The target was a DUF6504 domain-containing protein from Ignavibacteriota.

Target sequence: MKIVNEAIRVDFPPEGGNTPRLIAWRDQVYSVLHLQEEWKVCSKWWTQEVERHYMLLQTDQFMMEVYRQADDWKLYRLY

Starting antibody Fv, numbered sequentially along each chain: VH: QVQLVESGPALVKPTQTLTLTCSFSGFSLTGPNRGISWIRQPPGKALEWLALILGNDEKYYSSSLKTRLTISKDTSKSQVVLTMTNMDPVDTATYYCARTYYNKDLFLVIVTLWGRGTLVTVSS VL: QPVLTQPPSASGTPGQRVTISCSGSSSNIGKGDASWYQQVPGTAPKLLIYGSNLRSSGVPDRFSGSKSATSASLAISGLQSEDEADYYCAAYDTSGSNLVVFGGGTKLTVL

All structures and outcomes here are a model's predictions, and none was measured in a lab.

Heavy T30I + heavy L108I was predicted to impair binding severely, and the model could not place the antibody with confidence. In CDR-H1, T30 had only grazed target Q61, while L108 in CDR-H3 had packed against target L22. Isoleucine branches closer to the backbone than leucine and may have fitted that spot poorly.

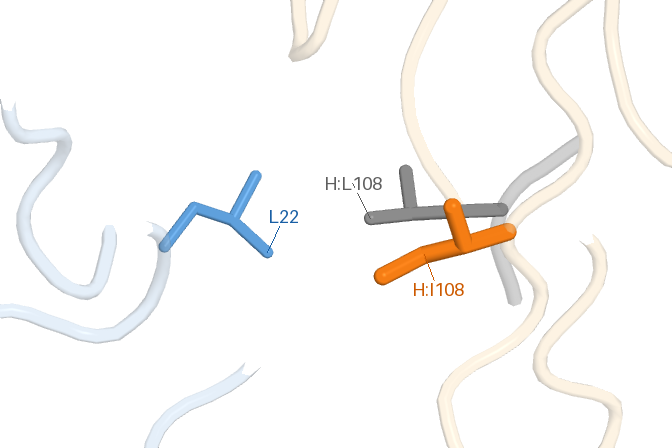
Heavy L108I beside target L22, with the old side chain gray, the new one orange and target residues blue. These views use one predicted model apiece and draw its polar contacts as dashes; the text goes by what most predictions agree on, which may be fewer bonds.

With heavy F27W + heavy N103I, predicted affinity was far lower than for the starting design, again without a reliable pose. F27 had no lasting target contact, but N103 in CDR-H3 had hydrogen-bonded to target S31, which an isoleucine side chain cannot do.

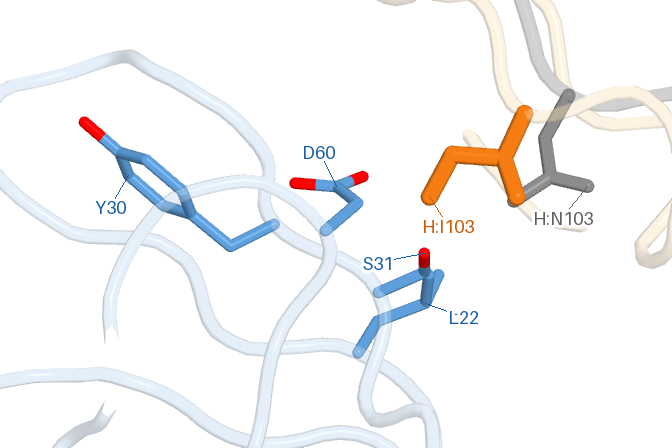
Heavy N103I with target Y30, S31 and D60.

Predicted affinity also decreased sharply for heavy N33R + light D33Y + light Y50R + light G51R. Heavy N33 had rested on target D60, and the light framework residue Y50 on target V29. Light D33, in CDR-L1, had formed a salt bridge with target R21. The mutant, whose placement was uncertain, removed that acid and put an arginine at light 51, close to R21, so charge repulsion may have contributed.

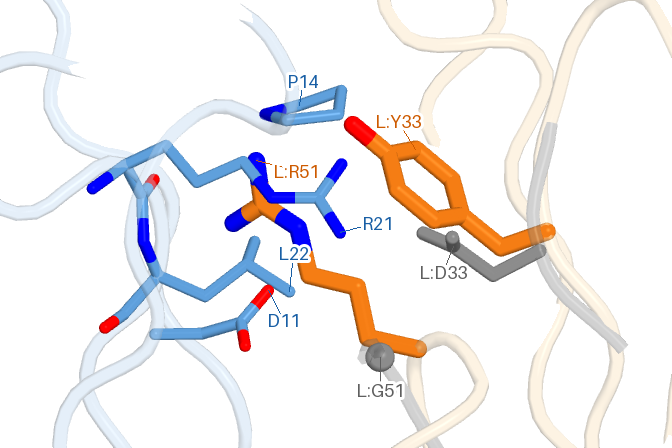
Light G51R and light D33Y with target D11, R21 and L22.

Heavy R99D + heavy Y101W + light G51S + light S57A gave a large drop in predicted affinity and no dependable pose. Heavy R99 had hydrogen-bonded to the backbone of target D27, where aspartate would offer no donor and bring a like charge. Heavy Y101 had packed on target V29 and hydrogen-bonded to target S31 and D60, and tryptophan may have been too bulky there. Both light residues had been peripheral.

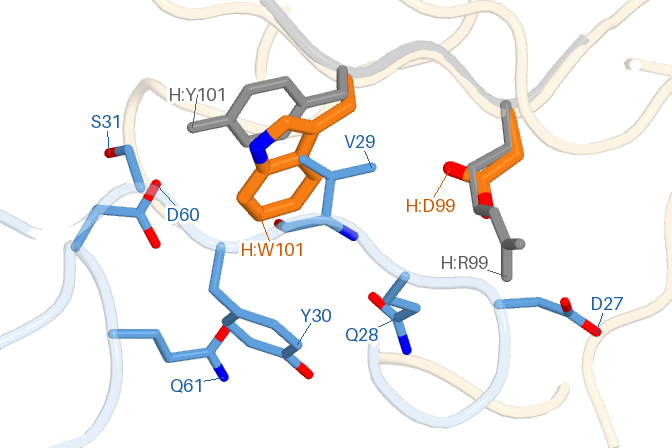
Heavy Y101W and heavy R99D with target D27, V29, S31 and D60.

Light Y50D + light R55G was predicted to impair binding greatly, leaving the docking unresolved. Losing R55 removed a positive charge near target R9, which might have been expected to help. However, Y50D replaced the ring covering target V29 with a small acid, a poor partner for valine.

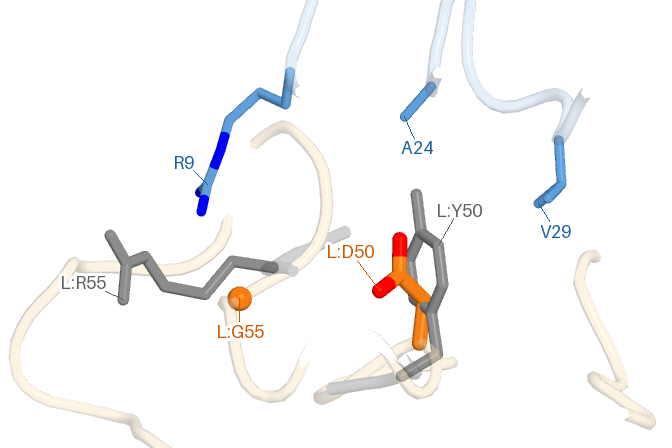
Light Y50D and light R55G with target R9, A24 and V29.

For heavy F27S + light L54F, predicted affinity was much lower and no convincing pose emerged. L54, in CDR-L2, had lain across the target strand at R9, V10 and D11, where a rigid ring might fit less well. F27 made no steady contact, but its replacement could have unsettled CDR-H1.

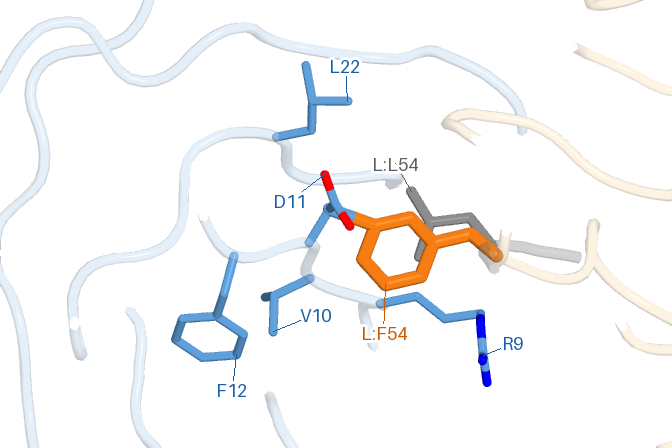
Light L54F with target R9, V10 and D11.

Heavy E58K + heavy Y101E decreased predicted affinity steeply, and the model settled on no pose. E58, in CDR-H2, had not engaged the target. Y101E seemed the likelier cause, since it removed the ring from target V29 and put a negative charge near target D60.

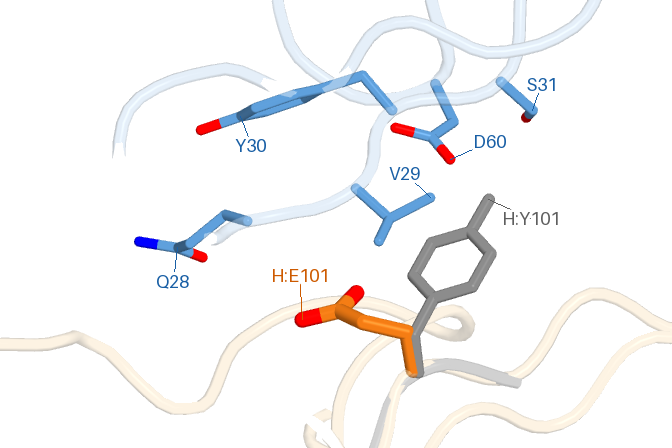
Heavy Y101E with target V29, S31 and D60.

Heavy R34Y + light L54E + light R55K + light S56N was predicted to impair binding badly, with no trustworthy placement. Heavy R34, in CDR-H1, had formed a salt bridge with target D60, hydrogen-bonded to target Q61 and the V29 backbone, and packed on target Y30. Tyrosine could not supply that charge, and L54E made a nonpolar packing residue acidic near target D11. Light R55K kept its charge, and light S56 had only brushed target D27.

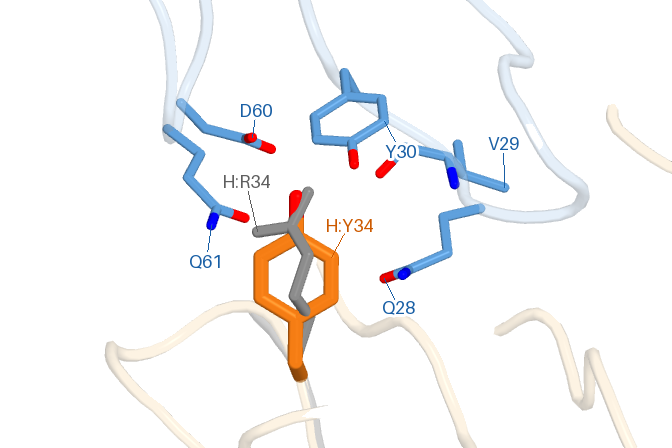
Heavy R34Y with target V29, Y30, D60 and Q61.

Predicted affinity was lower for heavy N103S + light G51L + light S52F + light L54Y, though less drastically, and this mutant kept a pose. Light L51 packed on target L22 and made a backbone hydrogen bond to target R9, while light Y54 lay against target R9 and A24, leaving V10 and D11. Light F52 lost serine's hydrogen bonds to target D11, and the shorter heavy S103 no longer held target S31. Heavy Y101 also lost its bonds to target D60 and the S31 backbone. The gains, including hydrogen bonds from heavy T30 to target Q61 and heavy N33 to target S31, apparently did not compensate.

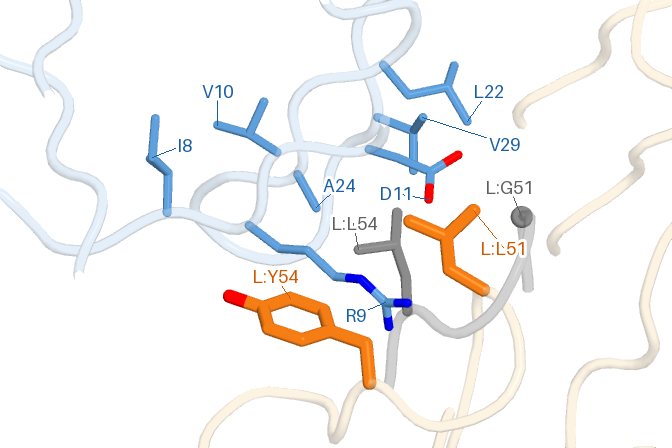
Light L54Y and light G51L with target R9, D11, L22 and A24.

Light G51A + light S56Y lowered predicted affinity a great deal and left no credible pose. Both CDR-L2 residues had merely skimmed the target, G51 near D11, R21 and L22, and S56 near D27. The contacts did not explain this result, especially as the previous mutant had docked with a larger leucine at light 51.

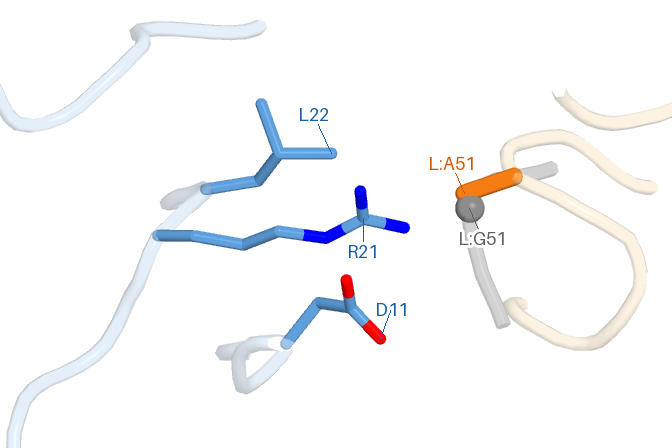
Light G51A with target D11, R21 and L22.

With heavy L108A + light L54G, predicted affinity fell a long way and the binding mode became uncertain. Both mutations cut back leucines, one resting on target L22 and the other on target R9 to D11, probably leaving gaps in the packing.

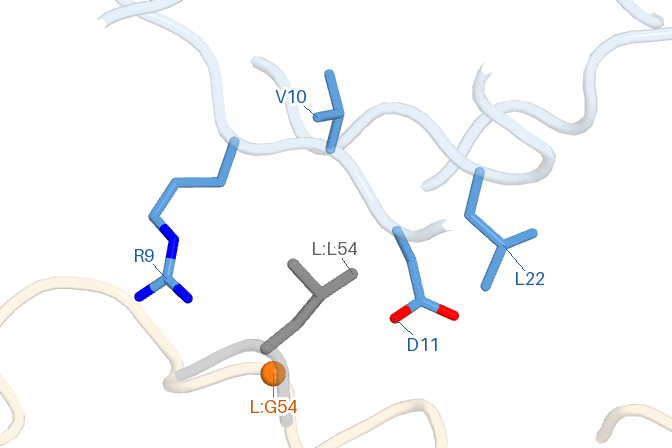
Light L54G with target R9, V10 and D11.

Light Y50G + light L54N was likewise predicted to impair binding heavily, with no firm pose. Glycine left nothing to cover target V29, and asparagine offered a short polar group where leucine had packed along the target strand.

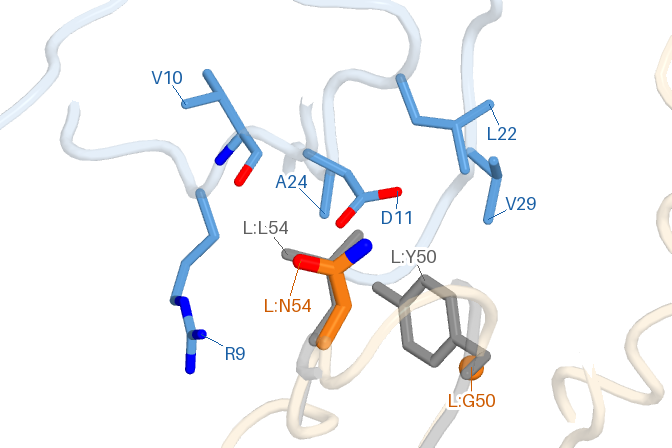
Light L54N and light Y50G with target R9, V10, D11 and V29.

Heavy R34V + heavy N103L had far lower predicted affinity and could not be docked reliably. Both replacements were nonpolar, so neither the salt bridge to target D60 nor the side-chain hydrogen bonds to target V29, Q61 and S31 could survive.

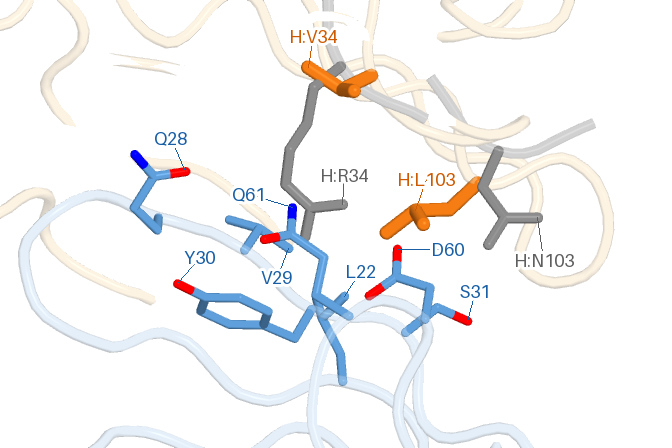
Heavy R34V and heavy N103L with target V29, S31, D60 and Q61.

Heavy Y101F + heavy N103D was predicted to improve binding and replaced the starting design as the running best. F101 gave up tyrosine's hydrogen bonds but packed more broadly, against target L22, V29, Y30 and S31, suggesting that the ring mattered more than the hydroxyl. D103, similar in size to asparagine and a good acceptor, kept the hydrogen bond to target S31. Elsewhere, heavy R34 gained a hydrogen bond to target Q28, the heavy T30 backbone bonded to target Q61, and heavy L106 packed on target R21. Neither mutation was tried alone, so the credit was shared.

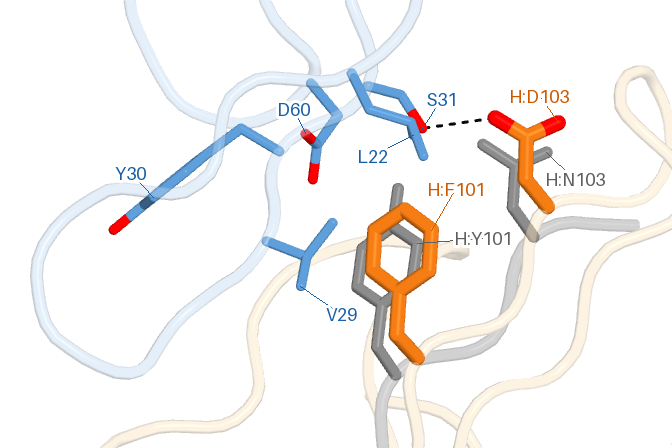
Heavy Y101F and heavy N103D with target L22, V29, Y30 and S31.

Added to that running best, heavy Y102V + heavy V109I + light S52Q + light L54M increased predicted affinity, and all four were kept. The longer light Q52 retained the backbone hydrogen bond to target D11, packed on target D11 and P14, and reached the target F12 backbone with a hydrogen bond. Light M54 covered target R9, V10 and D11, whereas leucine in the running best had touched only R9 and D11. Its flexible chain may have followed the strand better. Heavy R34 stopped packing on target Y30, and heavy L106 on target L22. The mutated heavy positions had no steady contacts before or after, though an indirect effect on CDR-H3 remained possible.

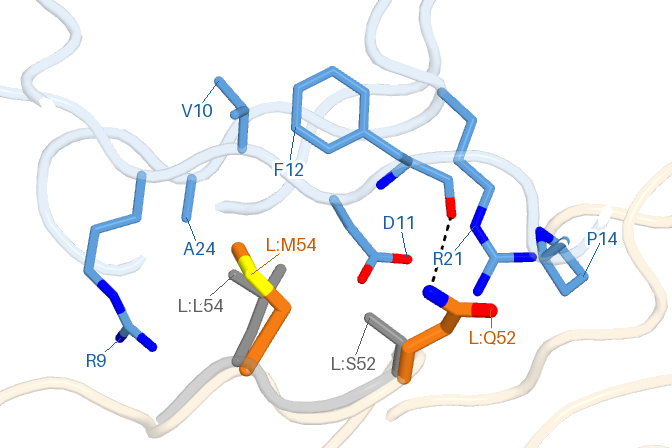
Light L54M and light S52Q with target R9, V10, D11, F12 and P14.

The best design overall therefore carried heavy Y101F + Y102V + N103D + V109I and light S52Q + L54M. Its predicted affinity was much higher than at the start, and the model was moderately confident in its interface.

Final sequence: VH: QVQLVESGPALVKPTQTLTLTCSFSGFSLTGPNRGISWIRQPPGKALEWLALILGNDEKYYSSSLKTRLTISKDTSKSQVVLTMTNMDPVDTATYYCARTFVDKDLFLIIVTLWGRGTLVTVSS VL: QPVLTQPPSASGTPGQRVTISCSGSSSNIGKGDASWYQQVPGTAPKLLIYGQNMRSSGVPDRFSGSKSATSASLAISGLQSEDEADYYCAAYDTSGSNLVVFGGGTKLTVL

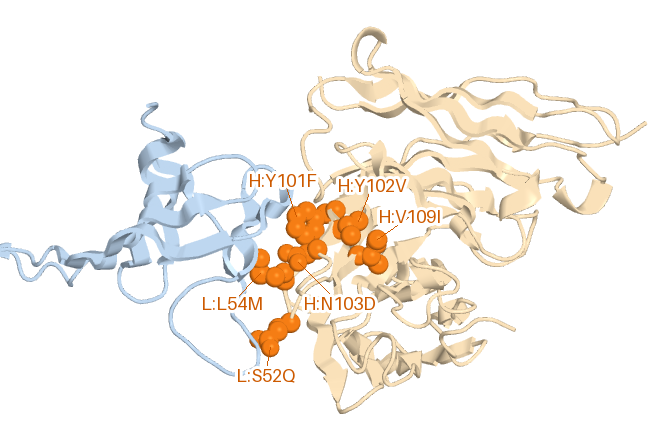
The final complex, with the target pale blue, the antibody pale orange and side chains that differ from the start as orange spheres.

Every mutant combined mutations, so preferences at single positions remained inferences. The predictions favored nonpolar cover over target L22 and V29, from phenylalanine at heavy 101, leucine at heavy 108 and tyrosine at light 50. Around that patch, they favored arginine at heavy 34 for target D60, arginine at heavy 99 for the target D27 backbone, and aspartate at light 33 for target R21. Heavy 103 did best with a polar group able to reach target S31, such as aspartate. Along target R9 to P14, the preference was for glutamine at light 52 and a flexible nonpolar chain such as methionine at light 54.

The predictions argued against shrinking or charging the packing residues, replacing heavy R34, or making heavy 103 nonpolar. They also disfavored mutants with a ring at light 52 or 54, and every mutant that replaced light G51 fared worse.